# Reading side-chain swaps in a minibinder for YokK

YokK is an uncharacterized protein from the SPbeta prophage of Bacillus subtilis. The site considered here combines a strand near its C-terminus, the acidic loop leading into that strand, and a patch of aromatic and charged side chains.

Target sequence: MSFTKIEQKLKEFTIDAGRYPSINTNEQLKELEMNIGNQLPSDYKDFLKKYGGCYLESKKTTDEIEYDVCYKPLEKDPWMGKGDDTQLLEGFYGLANDHNSLQKAIDTYSDRFPRNIIPIASSAGGNEICMDIDNGKILFWDHELSHPDKDFFLIANSFEEFVFSLVDEPIEADKEDDGILYIELDDDLLSS

The binder has 63 residues, with three strands and two helices.

Starting sequence: GTSPRAYRENGQLIHRVETDRFVVTYDQRFYKRVREIMRDLLLPIGDAEAEAEAVLELLKEVL

In silico complex, binder last:
Amino acid sequence: MSFTKIEQKLKEFTIDAGRYPSINTNEQLKELEMNIGNQLPSDYKDFLKKYGGCYLESKKTTDEIEYDVCYKPLEKDPWMGKGDDTQLLEGFYGLANDHNSLQKAIDTYSDRFPRNIIPIASSAGGNEICMDIDNGKILFWDHELSHPDKDFFLIANSFEEFVFSLVDEPIEADKEDDGILYIELDDDLLSS
Amino acid sequence: GTSPRAYRENGQLIHRVETDRFVVTYDQRFYKRVREIMRDLLLPIGDAEAEAEAVLELLKEVL
């Protein structure tokens, strides 16, 4: 599949490579594939080379409405609410040896995930967007949810499909005052 | 308790950060500020400790 179509879709968003835009190299990709023991899909490798670790932000702005970048998974996680059909994309891990290193994320989950599952992005709240490196499917992992026989939910059948599922979602209309913030603090924390 | 760290309520994503020293529950508006803080401080995405650090910075702004 042409990486050009992925690039075109991603132009719908602001892509922020963070403070350290990196030169992503074929050598880094080869090392990554050697460490995981499998080849990555070519479109995902092209993504890693061009964008690396990055954040996606909505280009939609109004004075009164803010938008998040979300995706619509093929399977709903049981924690998704009534009428909800999207999940948040927080950001992608990348090849640079920095705070959003893909290799560090893989290492973090290496003893919790099946061998063929690696994290590729964060959804929010500790939930991970993953790739099955045997078949290229994109899967959701909910760190809080336990099912007797299901730990991963299908997001998309490929990285390209995942990218094409990205949308801008309006943050629900403002409600009470300036939002919800509930705080329960230890006394020591207040003195910091 | 075992509460979700993120869930939807009335169409909004609600976030919960729980540590030994605090529990903070906040909505998508505050989450956007938390993300900005995490980016400014080079804190890793997908990391509960990093989110907690960013929430502490948020609390300094609002308290």

None of these binders was made or tested, so structures and binding outcomes alike are predictions. Each mutant is built on, and compared with, the best design so far, called the template.

## 1. V23I+T25I+V62I

Q: On binder strand 3, Val23 and Thr25 make backbone hydrogen bonds to target Glu184 and Tyr182. Val62, on helix 2, grazes target Leu181. Is V23I+T25I+V62I a better, worse or equivalent binder?

A: A far better binder, by prediction, and the new template. Ile23 and Ile25 keep the backbone bonds and pack against target Tyr182. Ile25 also engages target Leu181, and Ile62 meets target Asp178. Isoleucine favors strands and adds nonpolar surface, which may reinforce the pairing, though no swap is tested alone.

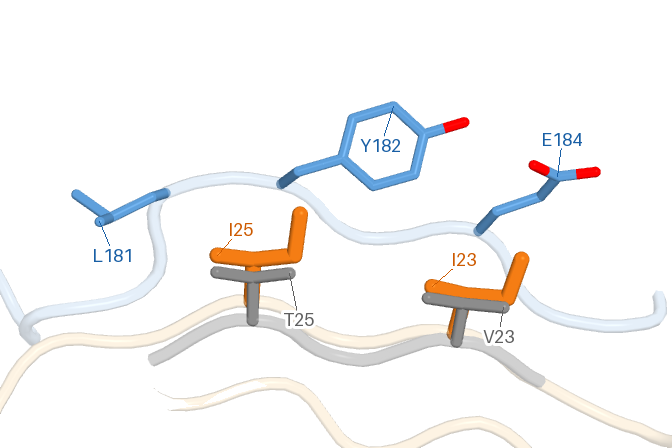
T25I and V23I beside target Leu181, Tyr182 and Glu184, with old side chains gray, new ones orange and target residues blue. Dashes in these pictures mark polar contacts in a single prediction; only those that persist from model to model count as bonds in the text.

## 2. L42G

Q: Leu42, in a binder loop, rests on target His99. What happens to binding in the L42G mutant?

A: It likely goes down sharply. No reliable bound arrangement emerges. Glycine removes the side chain and loosens the backbone, and either could unseat the loop.

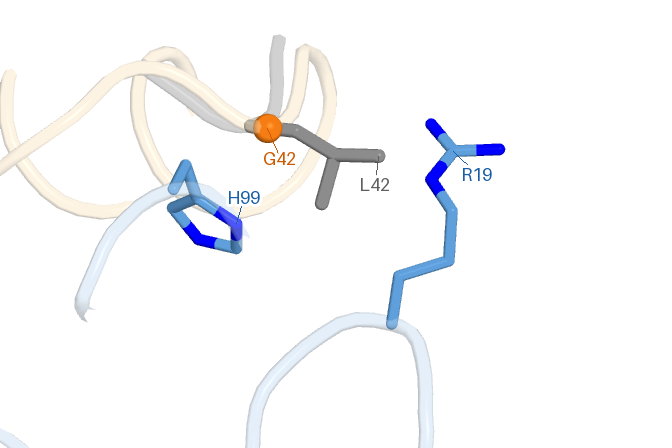
L42G near target Arg19 and His99.

## 3. G11K+Q28H+G46H

Q: Gln28, on binder helix 1, hydrogen-bonds to target Asp68 and packs against Ile171. In the binder's loops, Gly11 brushes target Glu172, and Gly46 skims the target around Tyr93. How does G11K+Q28H+G46H change binding?

A: It is predicted to erode binding severely. The binder's placement becomes uncertain. A lost glutamine bond or crowding where the glycines were could be responsible.

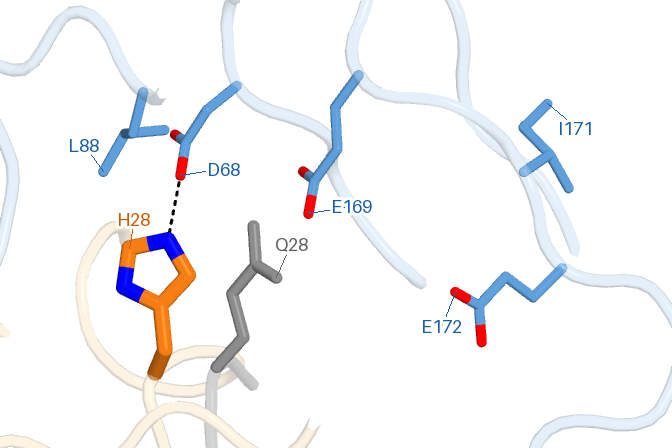
Q28H with target Asp68, Leu88 and Ile171.

## 4. D27Q+Y31Q+L42T

Q: Binder loop residue Asp27 touches target Ala173 and bonds to the Gly179 backbone. Tyr31, on helix 1, contacts target Leu88 and hydrogen-bonds to Glu90, while Leu42 meets target His99. Does D27Q+Y31Q+L42T make the binder stickier?

A: No, it is modelled as far less sticky. Without a trustworthy pose, new contacts cannot be read. Trading two large packing groups for polar ones is a plausible cause.

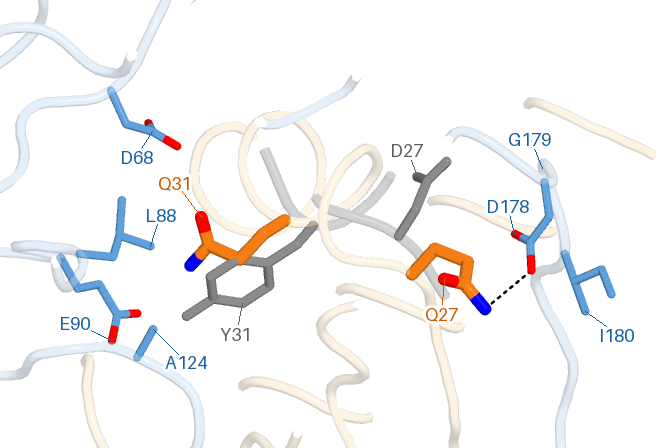
D27Q and Y31Q with target Leu88, Glu90 and Gly179.

## 5. R29K+R33D+K60F

Q: On binder helix 1, Arg29 hydrogen-bonds to the target backbone at Asp174 and Asp177, and Arg33 grazes target Glu66. Lys60, on helix 2, brushes target Leu189 and Leu190. Which tag fits R29K+R33D+K60F: better, worse or tie?

A: Worse, by a large predicted margin. The complex has no dependable geometry. Removing positive charge near an acidic surface may hurt, but the swaps cannot be judged separately.

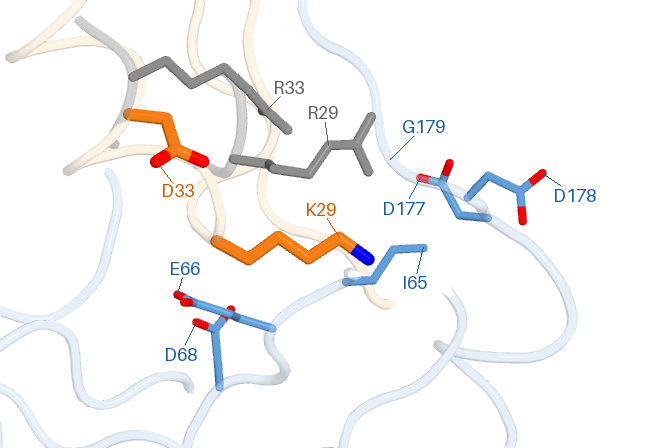
R29K and R33D near target Glu66 and Asp177, with the old binder laid onto the new pose.

## 6. D27K+M38K

Q: Binder Asp27 lies against target Ala173 and Gly179, and Met38, on helix 1, just reaches target Glu90. Would D27K+M38K hold the target more firmly?

A: No, less firmly, the prediction says. Lys27 forms a salt bridge with target Asp177, and Lys38 with target Glu90, but binder Arg29 loses its bond to the target's Asp177 backbone. The new charge pairs may not repay the contacts lost.

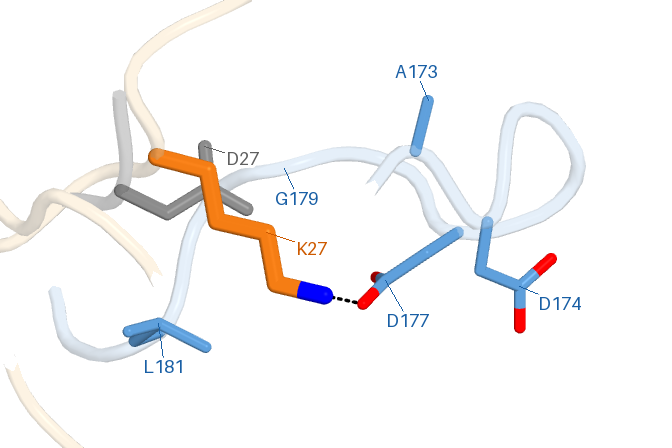
D27K with target Asp177, Gly179 and Leu181.

## 7. Q12K+D27K

Q: Gln12, on binder strand 2, leans on target Glu172, and Asp27 on target Ala173 and Gly179. Is Q12K+D27K better, worse or equivalent?

A: A worse binder, as computed. Lys12 bonds to the target's Glu172 backbone, and Lys27 pairs with target Asp174 and Glu176. Binder Gln28 and Tyr31 lose packing, which perhaps outweighs those gains.

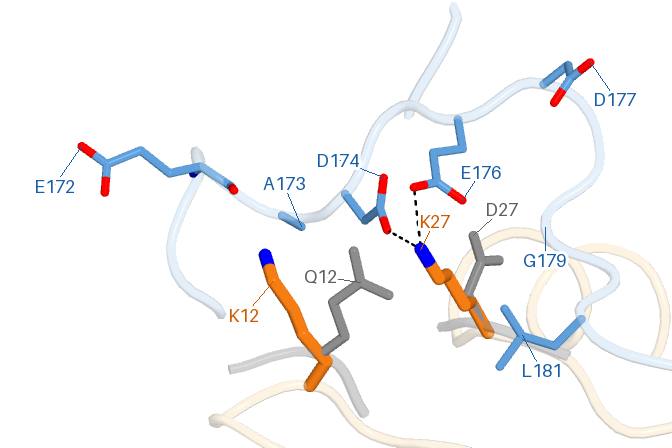
D27K and Q12K with target Glu172, Asp174 and Glu176.

## 8. D27K+E36K+I62V

Q: Binder Asp27 sits on target Ala173 and Gly179, and Ile62 on target Asp178. Glu36, on binder helix 1, has no consistent partner. What happens to binding with D27K+E36K+I62V?

A: It likely stays put, and the template is kept. Lys27 pairs with target Asp174, Lys36 finds no partner, and Val62 only skims the target. The tie hints that Ile62 is dispensable, although opposing effects could be cancelling.

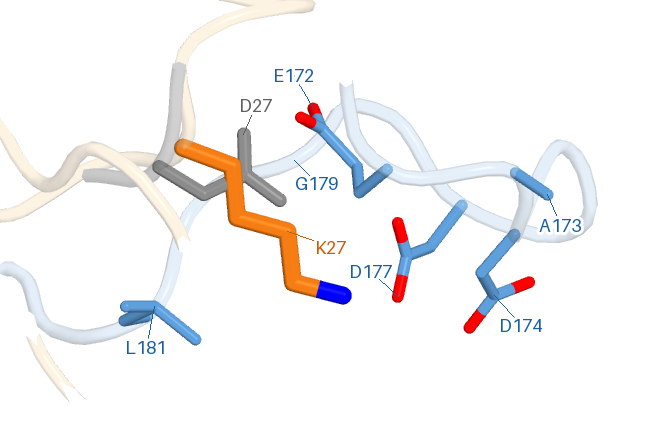
D27K with target Glu172, Asp174 and Gly179.

## 9. M38W

Q: Binder Met38 makes only glancing contact with target Glu90. How does M38W change binding?

A: It boosts predicted binding, and this mutant becomes the template. Trp38 has no persistent target contact here, so direct contacts do not explain the gain. The effect may be indirect: binder Arg8 gains a hydrogen bond to target Thr86, and binder Val24 packs against target Ile183.

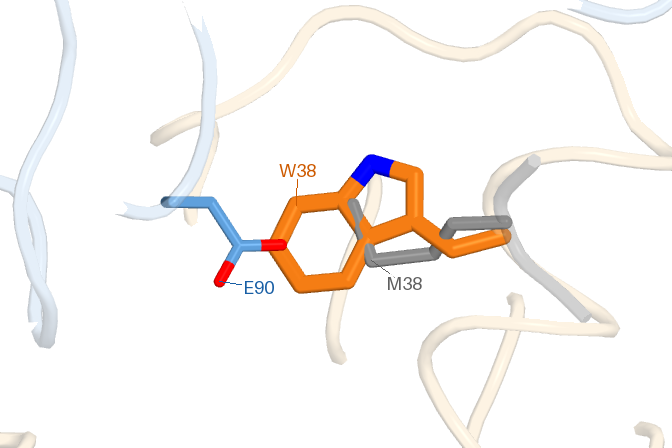
M38W beside target Glu90.

## 10. P4L+D27K+L42G

Q: Pro4, on binder strand 1, touches target Glu144. Asp27 bonds to target Gly179, close to the like-charged Asp177, and Leu42 nestles against target Arg19, Tyr20 and His99. Does P4L+D27K+L42G make the binder stickier?

A: No, it is expected to be slightly less sticky. Leu4 reaches target Gly125 and His143, and Lys27 pairs with target Glu172 and Asp177, while Gly42 keeps only faint contact. The other swaps may partly offset the missing leucine.

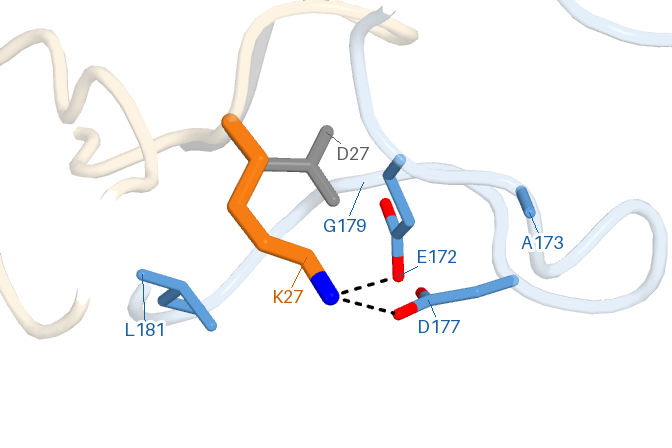
D27K with target Glu172, Asp177 and Leu181.

## 11. Y31R+K60M

Q: Binder Tyr31 packs against and hydrogen-bonds to target Glu90, while Lys60 grazes target Leu189 and Leu190. Is Y31R+K60M tagged better, worse or tie?

A: A predicted tie, so the template stands. Arg31 makes a salt bridge with target Glu90, and Met60 has no lasting contact. One way of engaging the glutamate seems to substitute for another.

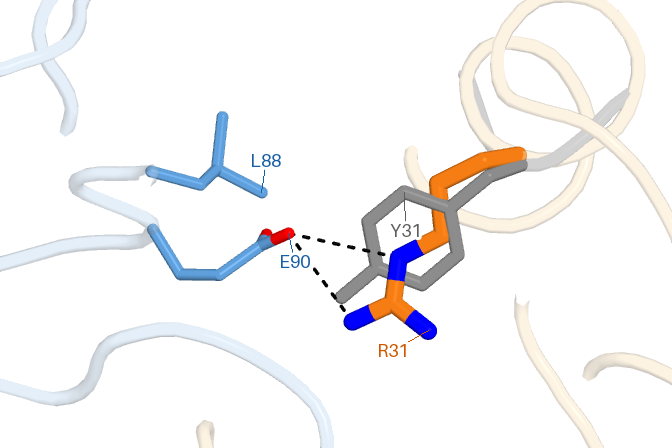
Y31R with target Leu88 and Glu90.

## 12. L42G

Q: In the template carrying Trp38, binder Leu42 packs against target Arg19, Tyr20 and His99. Would L42G alone give a firmer hold here?

A: No, the modelled hold is less firm. Gly42 hardly reaches those residues. The same swap now loses on two templates, suggesting that the leucine helps anchor this loop.

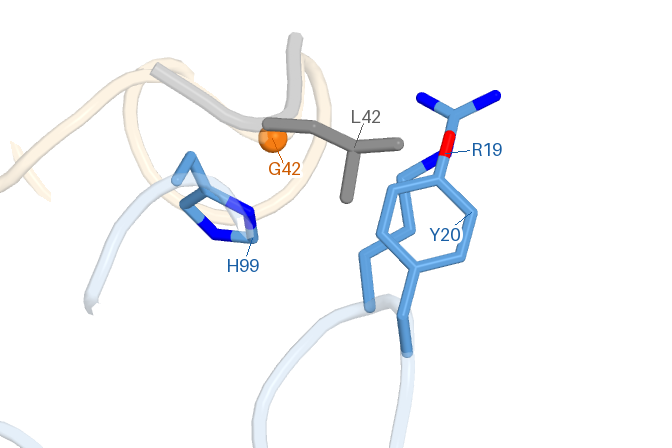
L42G with target Arg19, Tyr20 and His99.

## 13. P4L+L41K

Q: Binder Pro4 rests on target Glu144, and Leu41, on helix 1, has no regular target contact. Is P4L+L41K better, worse or equivalent?

A: A slightly better binder in the prediction, and the new template. Leu4 packs against target Gly125 and makes a backbone hydrogen bond with His143, while Lys41 stays unengaged. Replacing proline frees a backbone NH, which may suit the strand, but the lysine could also contribute.

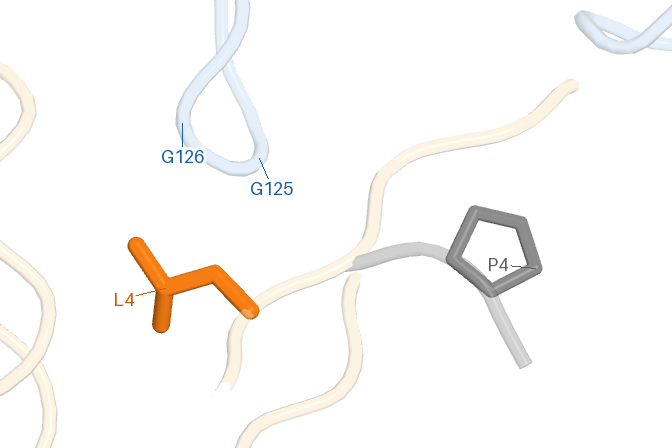
P4L near target Gly125 and Gly126, with the old binder laid onto the new pose.

## 14. R8L+I25Y

Q: Arg8, on binder strand 1, touches target Asp84, hydrogen-bonds to Thr86 and pairs with Glu169. Binder Ile25 lies along target Leu181 and Tyr182. What happens to binding with R8L+I25Y?

A: It likely stays put, and neither swap is kept. Leu8 packs against target Met80 and Asp84. Tyr25 retains the backbone bonds and the packing with target Tyr182. New nonpolar contact may balance the lost polar bonds.

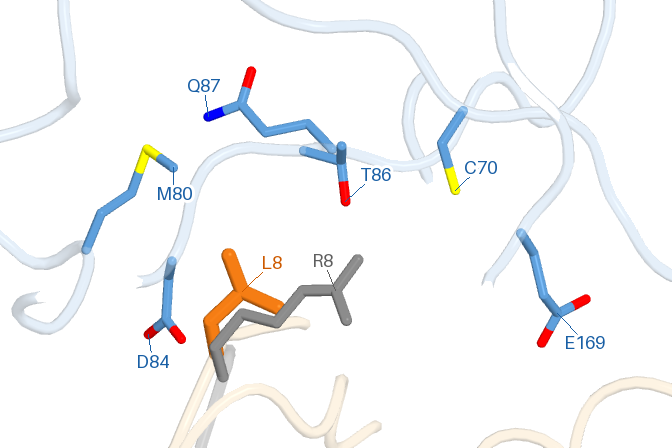
R8L with target Met80, Asp84, Thr86 and Glu169.

## 15. I45M

Q: Binder loop residue Ile45 sits among target Tyr55, Gly91, Phe92, Tyr93 and Ser122, with a backbone hydrogen bond to Asn100. How does I45M change binding?

A: It leaves predicted binding about as is, so Ile45 stays. Met45 keeps these contacts and also reaches target Glu90. The pocket appears to accept either hydrophobic side chain.

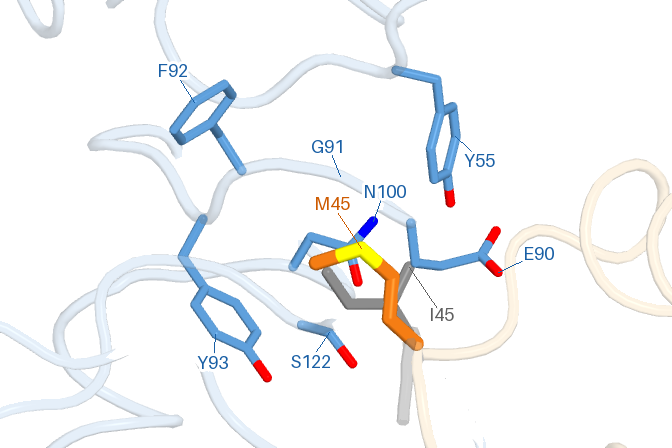
I45M among target Tyr55, Phe92, Tyr93 and Asn100.

## What YokK wants from a binder

The best design is mutant 13, which carries P4L+V23I+T25I+M38W+L41K+V62I and is predicted to bind far better than the start.

Final sequence: GTSLRAYRENGQLIHRVETDRFIVIYDQRFYKRVREIWRDKLLPIGDAEAEAEAVLELLKEIL

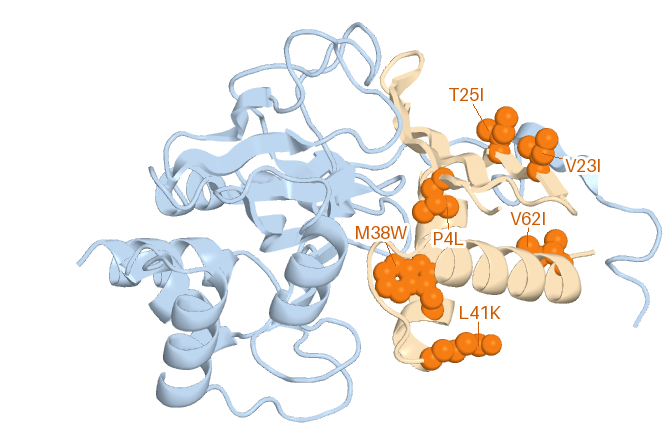
The final complex, with the target pale blue, the binder pale orange and side chains that differ from the start as orange spheres.

The predictions favor a binder whose strand 3 pairs with the target backbone from Leu181 to Glu184, with hydrophobic side chains at binder positions 23 and 25 covering target Tyr182. They also favor leucine at binder position 42, against target Arg19, Tyr20 and His99, and isoleucine or methionine at 45 in the aromatic pocket. Tryptophan is preferred to methionine at 38, and in the final complex it packs against target Tyr55 and Glu90. Binder Leu4 and Lys41 together add a little.

Helix 1 meets the target's acids with polar and positive groups: binder Gln28, Arg29, Arg35 and Arg39, the last two never varied. At binder position 31, tyrosine or arginine can engage target Glu90.

The predictions argue against glycine at binder position 42 and for caution at 28 and 29, which were changed only in combinations that fared very badly. They also give no reason to add lysine simply because the target is acidic: binder Lys27 forms a salt bridge in every mutant that carries it, yet none of those is predicted to beat its template.